Target, an iron-sulfur cluster assembly accessory protein (possibly one domain) from a Bacteroidota bacterium: MHIVLTPSAAQELRRLLQESPTAQGIRFGVEAGGCAGLSYRMQLAESPQEGEITLEVAGIPFFVEPDKAFLWDGVEIDYPTGLSARGFVFRNPQARSTCGCGTSFAV

Starting design, a 73-residue minibinder: SEAERVLRIFERFIAAEEPLIAVHYIEYQRRRVLAEPPSPDAARRFAFYRRLHRIGMRLRREQMRREDLARNQ

Predicted starting complex, target first:
Amino acid sequence: MHIVLTPSAAQELRRLLQESPTAQGIRFGVEAGGCAGLSYRMQLAESPQEGEITLEVAGIPFFVEPDKAFLWDGVEIDYPTGLSARGFVFRNPQARSTCGCGTSFAV
Amino acid sequence: SEAERVLRIFERFIAAEEPLIAVHYIEYQRRRVLAEPPSPDAARRFAFYRRLHRIGMRLRREQMRREDLARNQ
């Protein structure tokens, strides 16, 4: 299972981790919801929960559920800059459509 | 067996009230079976996953009806 971070996404995630005194990594996954039916979820976390494994991406620990990895394997996480940028964007090669905000998708 | 593993994972998603994810998991597993060389075992697994897919879709529709009723109270 594989996550691609753009340099800007890695920089922003490291900044967020440095600002949090307790976070040790990023909890990443997919849940039902959003305008396209499935949503990405990213949050700071202290440790993996039961059922999660740690995936190292550009030196950043990601806590993920391996049974759900089929939904996001190969995803690229970007943090665009510019006038229209509004946070993290997810590009998933398995998605057949995405919400305009880039945080929801359908397969 | 592989089918038992798939069923166990499907059941975990159902128990966690995630039938939509359970359906996508089965769709993924059906695509993998279609990429295998034809065999009697592959045919059996595909038919079994088709039944799990029907169950998952039914449970998803029931979940959506329950959510609709809760909003109309």

The target's site includes Asp67, Lys68, Phe70 and Leu71 in helices, Ala32 and Leu38 in strands, and Val107 in a loop. The binder meets it with its first two helices and the loop between them. All structures and changes in binding here are computed, not measured. Each trial mutates the parent, the best binder design so far.

## Trial 1: Tyr28

Tyr28, in helix 2, rests against target Phe70. What does mutating tyrosine 28 to glutamine do?

Result: The variant is a far poorer predicted binder, with no reliable placement on the target. A flexible amide probably cannot replace the contact between two aromatic rings.

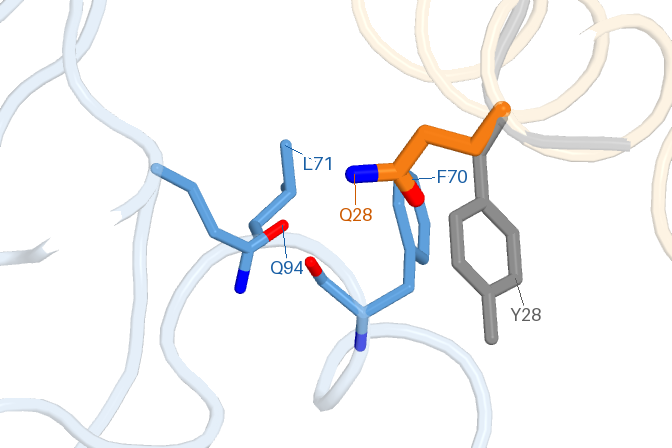
Tyrosine 28 to glutamine, overlaid on the parent's pose near target Phe70 and Leu71, with the old side chain gray, the new orange and the target blue. In every panel, a dashed line is a polar contact in that particular model; only those that persist from model to model count as bonds in the text.

## Trial 2: Ile26

Ile26, in helix 2, has no consistent target contact. Does changing isoleucine 26 to methionine matter?

Result: Predicted affinity increases, and Met26 is carried forward. It makes no lasting contact either, so the interface does not explain the gain.

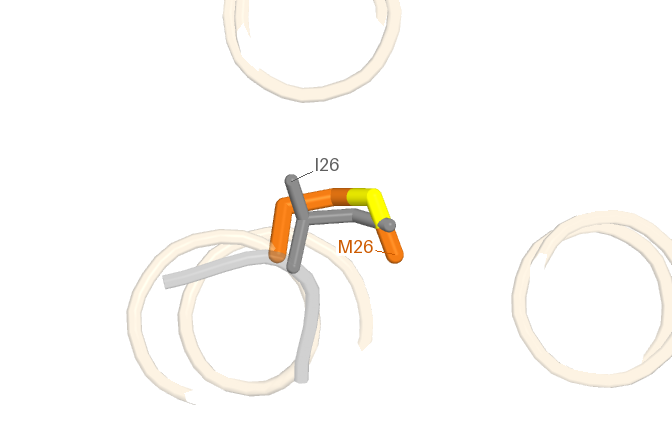
Isoleucine 26 to methionine, with no target residue close enough to draw.

## Trial 3: Glu18 and Ile21

Glu18, in the loop, forms a salt bridge with target Lys68, while Ile21, in helix 2, touches Lys68 and Leu71. What follows from glutamate 18 to tryptophan with isoleucine 21 to leucine?

Result: The pair is predicted to bind far worse, and no dependable pose emerges. Tryptophan cannot form the salt bridge and leucine branches differently, so either could be responsible.

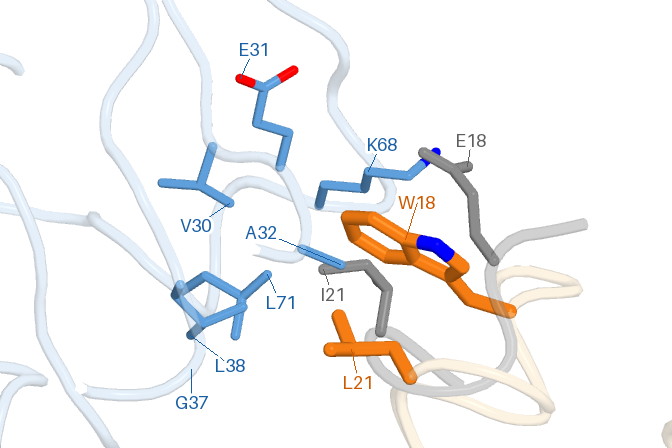
Glutamate 18 to tryptophan and isoleucine 21 to leucine, near target Ala32, Leu38, Lys68 and Leu71.

## Trial 4: Leu20

Leu20, in helix 2, lies against target Ala32 and Leu38. How does leucine 20 to phenylalanine fare?

Result: Predicted affinity decreases sharply. Phe20 touches only Ala32, and its rigid ring may fit poorly against these strand residues.

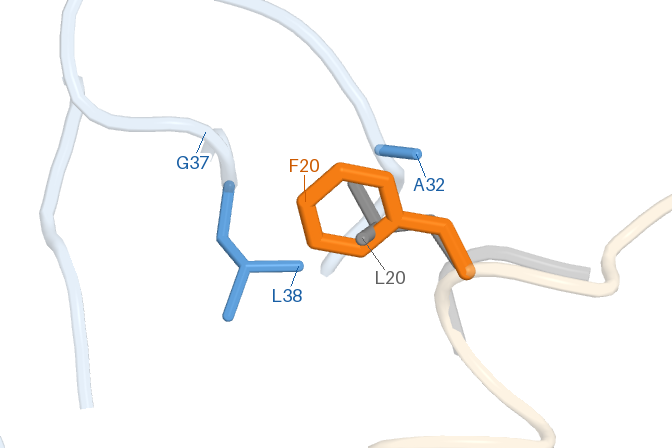
Leucine 20 to phenylalanine, beside target Ala32, Gly37 and Leu38.

## Trial 5: His24

His24, in helix 2, sits among target Leu38, Phe70, Leu71 and Val107. What is the effect of histidine 24 to leucine?

Result: This is a better predicted binder and becomes the parent. Leu24 keeps those partners, although binder Leu20 loses touch with Leu38. A nonpolar side chain likely suits this hydrophobic pocket better than a polar ring.

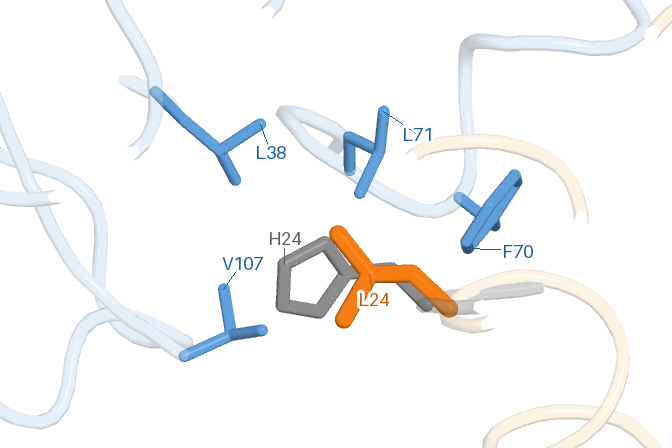
Histidine 24 to leucine, among target Leu38, Phe70, Leu71 and Val107.

## Trial 6: Leu24 and Phe48

Leu24 occupies that pocket, while Phe48, in helix 3, has no regular target contact. What about leucine 24 to glutamine with phenylalanine 48 to leucine?

Result: The combination is expected to hurt binding. Gln24 loses target Leu71, though binder Phe13 gains Phe70 and binder Leu20 gains Gly37 and Leu38. Burying an amide is a plausible cost, but Leu48, still without a contact, may contribute.

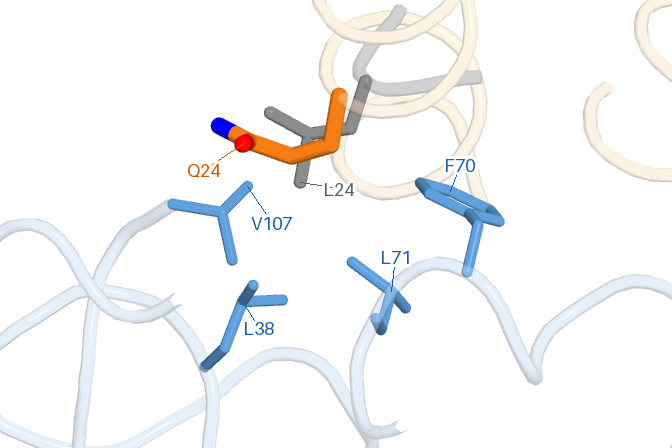
Leucine 24 to glutamine, among target Leu38, Phe70, Leu71 and Val107.

## Trial 7: Glu27 and Pro40

Neither Glu27 in helix 2 nor Pro40 in helix 3 steadily touches the target. What comes of glutamate 27 to arginine with proline 40 to lysine?

Result: The variant is predicted to bind better, and both mutations are kept. Arg27 lies against target Val107 and hydrogen bonds to its backbone, while Lys40 has no lasting contact. Arginine's long reach offers a likely explanation, but neither mutation is tested alone.

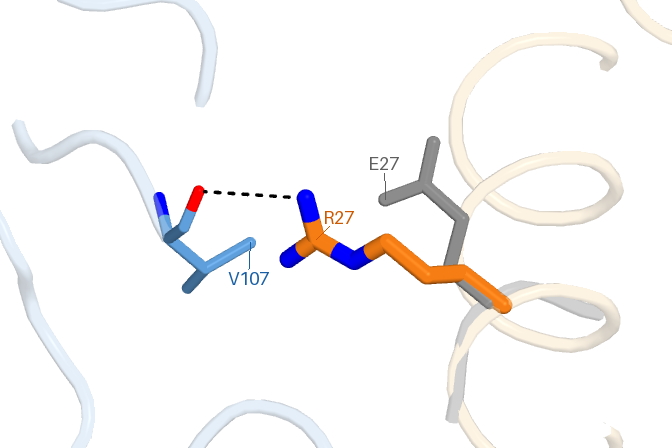
Glutamate 27 to arginine, beside target Val107.

## Trial 8: Val33 and Phe48

Val33 in helix 2 and Phe48 in helix 3 both lack stable target contacts. Do valine 33 to alanine and phenylalanine 48 to leucine change anything?

Result: Predicted affinity decreases greatly, and the binder has no convincing placement. Target contacts do not explain this. Shrinking both side chains might loosen the binder's own fold.

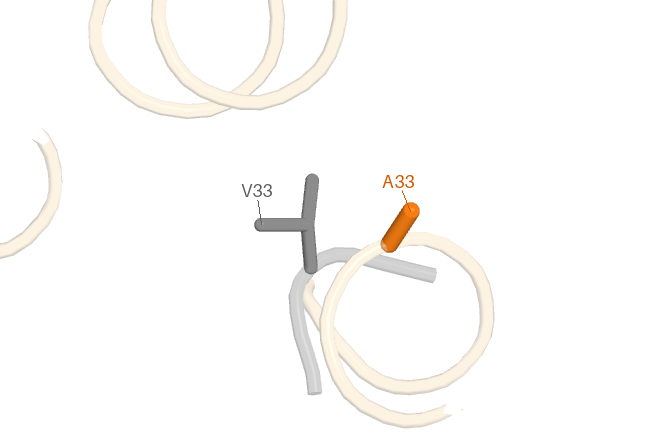
Valine 33 to alanine, overlaid on the parent's pose, with no target residue close enough to draw.

## Trial 9: Leu24

Leu24 contacts target Leu38, Phe70, Leu71 and Val107. How does leucine 24 to asparagine compare?

Result: It is a much poorer predicted binder. Asn24 hydrogen bonds to the backbone of target Val107 but loses Phe70. Binder Phe13 and Leu20 gain contacts as in trial 6, while binder Ile9 leaves Asp67 and Arg27 no longer rests against Val107. The hydrogen bond apparently cannot repay the cost of a polar group in this pocket.

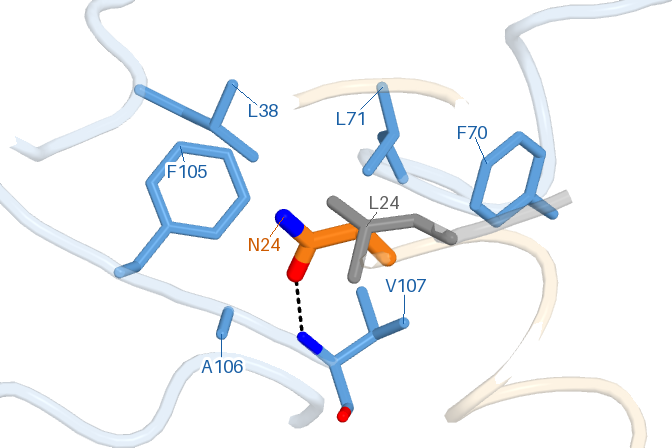
Leucine 24 to asparagine, near target Leu38, Phe70, Leu71 and Val107.

## Trial 10: Tyr28

Tyr28 still leans on target Phe70. What happens with tyrosine 28 to glycine?

Result: The mutation is expected to hurt binding badly, and the pose becomes uncertain. Glycine can weaken a helix, but the similar outcome with glutamine points to the missing ring.

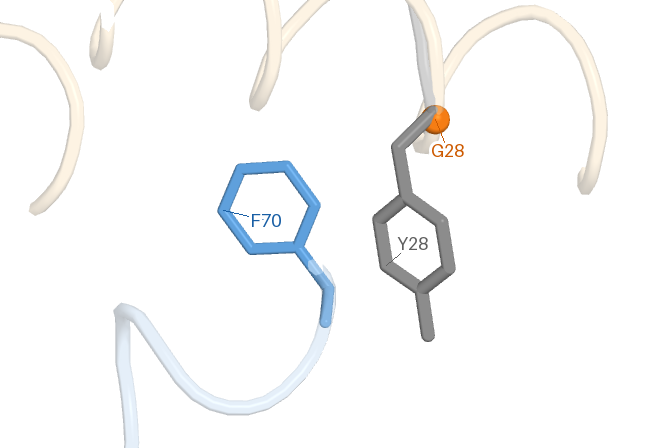
Tyrosine 28 to glycine, overlaid on the parent's pose beside target Phe70.

## Trial 11: Leu24

Leu24 reaches target Leu38, Phe70, Leu71 and Val107. What does the isomeric swap of leucine 24 to isoleucine do?

Result: The variant is predicted to bind worse. Ile24 misses target Leu71, binder Ile21 loses Lys68, and binder Phe13 gains Phe70. Both isomers are hydrophobic, so shape seems to matter too, with isoleucine branching closer to the backbone.

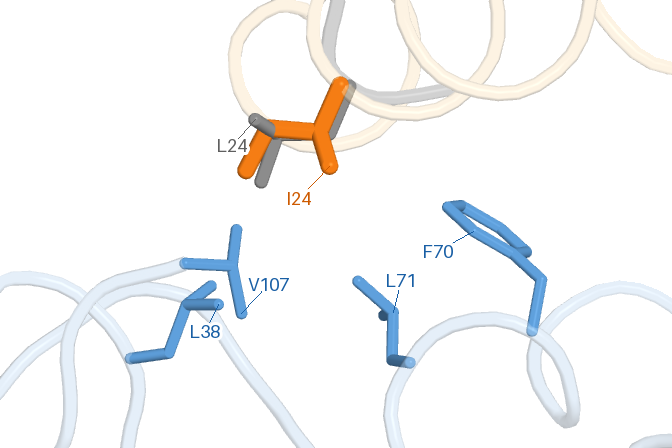
Leucine 24 to isoleucine, among target Leu38, Phe70, Leu71 and Val107.

## Trial 12: Leu24

With Leu24 again in its hydrophobic pocket, what is the effect of leucine 24 to alanine?

Result: Predicted affinity decreases. Ala24 touches only target Phe70, while binder Phe13 and Leu20 gain contacts as in trial 6. A methyl group probably underfills the pocket. The loss is milder than with asparagine, suggesting that misplaced polarity can cost more than empty space.

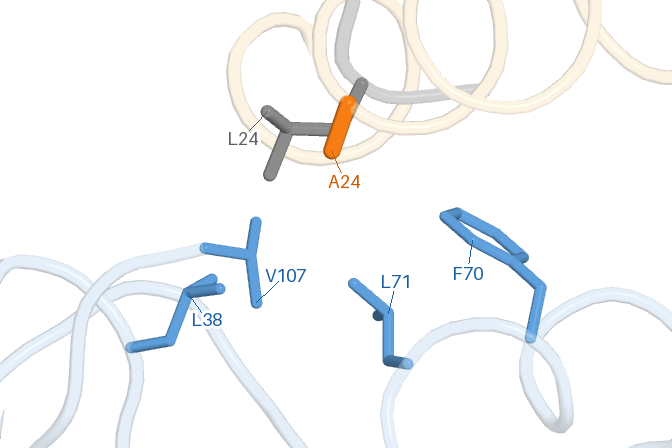
Leucine 24 to alanine, among target Leu38, Phe70, Leu71 and Val107.

## Trial 13: Ile21

Ile21 nestles against target Lys68 and Leu71. How does isoleucine 21 to glycine fare?

Result: This is a far poorer predicted binder, without a trustworthy pose. Glycine removes the nonpolar surface that meets Leu71 and the hydrocarbon stem of Lys68, and it may also destabilize helix 2.

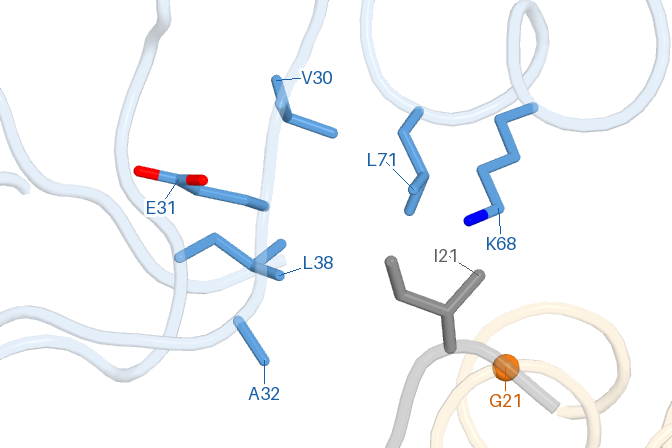
Isoleucine 21 to glycine, near target Ala32, Leu38, Lys68 and Leu71.

## Trial 14: Ile9

Ile9, in helix 1, touches target Asp67. What follows from isoleucine 9 to valine?

Result: Predicted affinity is essentially unchanged, and the parent keeps Ile9. Val9 still touches Asp67, and binder Ile21 gains a contact with target Glu31. The extra carbon of isoleucine seems to add little.

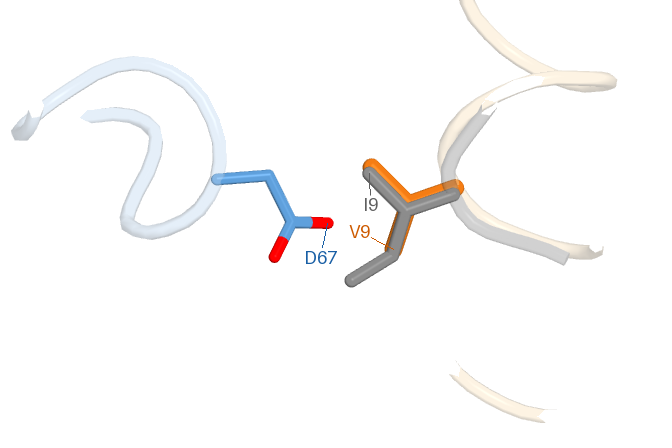
Isoleucine 9 to valine, beside target Asp67.

## Trial 15: Arg12 and Leu20

Arg12, in helix 1, forms a salt bridge with target Asp67, and Leu20 touches Ala32. What comes of arginine 12 to tyrosine with leucine 20 to phenylalanine?

Result: The pair is predicted to bind much worse, with no reliable placement. Tyrosine lacks the charge for the salt bridge, but Phe20 alone caused a large predicted loss in trial 4, so the cost of Tyr12 is unclear.

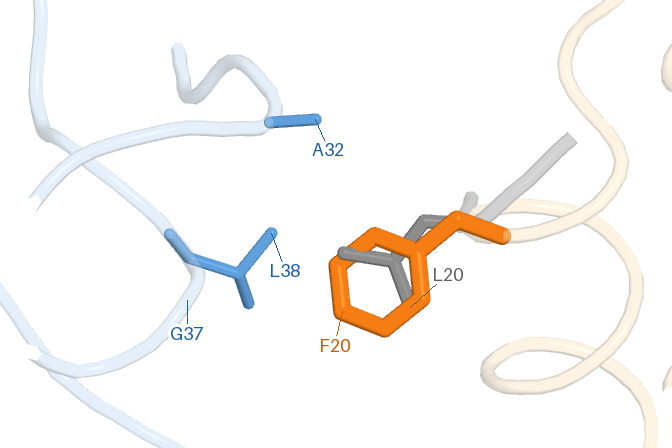
Leucine 20 to phenylalanine, near target Ala32, Gly37 and Leu38.

## Trial 16: Phe13

Phe13, in helix 1, lies against target Asp67 and Lys68. What does adding a hydroxyl, phenylalanine 13 to tyrosine, do?

Result: Predicted affinity decreases steeply, and no credible pose remains. The hydroxyl may lack room or be buried without a partner, though there are no contacts to confirm either idea.

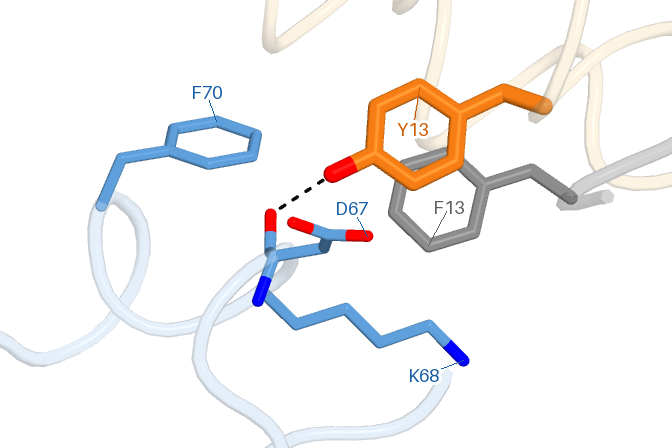
Phenylalanine 13 to tyrosine, near target Asp67, Lys68 and Phe70.

## Trial 17: Leu24 and Arg27

Leu24 fills the pocket, and Arg27 touches and hydrogen bonds to target Val107. What about leucine 24 to isoleucine with arginine 27 to phenylalanine?

Result: Together they are expected to hurt binding greatly. Ile24 keeps all the pocket contacts here and binder Phe13 gains target Phe70, but Phe27 has no lasting contact. Ile24 alone costs less, so losing the arginine's hold on Val107 probably adds to the drop.

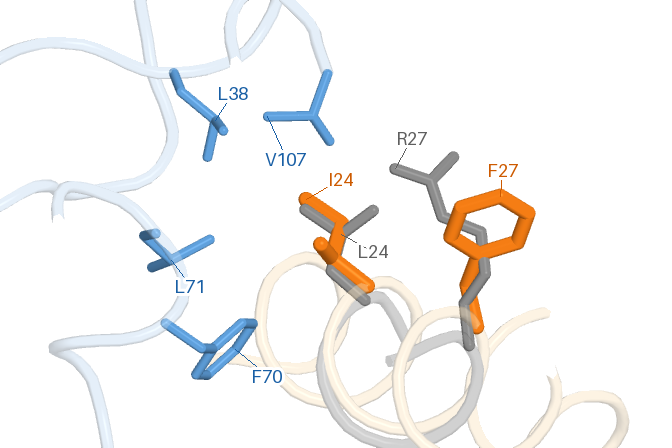
Leucine 24 to isoleucine and arginine 27 to phenylalanine, near target Leu38, Phe70, Leu71 and Val107.

## What the target favors

The best design comes from trial 7 and is a far better predicted binder than the start, with a confidently modelled interface. It carries histidine 24 to leucine, isoleucine 26 to methionine, glutamate 27 to arginine and proline 40 to lysine.

Final design: SEAERVLRIFERFIAAEEPLIAVLYMRYQRRRVLAEPPSKDAARRFAFYRRLHRIGMRLRREQMRREDLARNQ

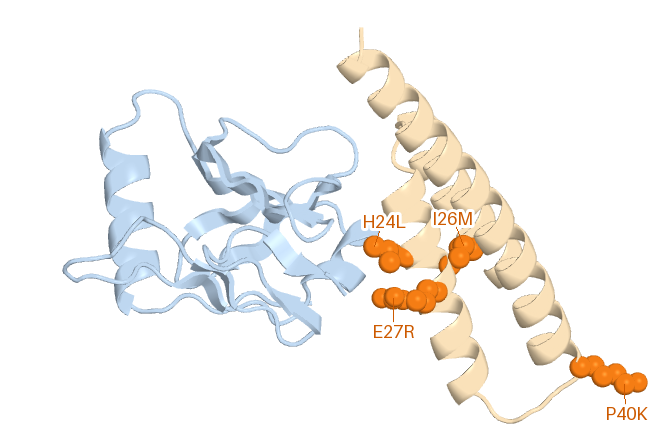
The final complex, with the target pale blue, the binder pale orange and side chains that differ from the start as orange spheres.

The predictions favor a largely nonpolar face on binder helix 2. Leucine is the best residue tried at position 24, in the pocket of target Leu38, Phe70, Leu71 and Val107, where polar, small or differently branched side chains do worse. Around it, they favor aliphatic Leu20 against Ala32, Ile21 against Lys68 and Leu71, and aromatic Tyr28 against Phe70, which binder Tyr25 also touches. On helix 1, Phe13 is preferred against Asp67 and Lys68, while position 9 accepts isoleucine or valine.

Polar contacts complete the modelled interface: binder Arg12 with target Asp67, Glu18 with Lys68, and Arg27 with the backbone of Val107. These look worth keeping, though each is changed only alongside another mutation. Binder Met26 is favored for reasons the contacts do not reveal, and binder Arg31 lies near the like charge of target Arg96, a possible repulsion left untested.

The predictions argue against phenylalanine at binder position 20, tyrosine at 13, glycine at 21, losing the ring at 28, and shrinking Val33 and Phe48 together.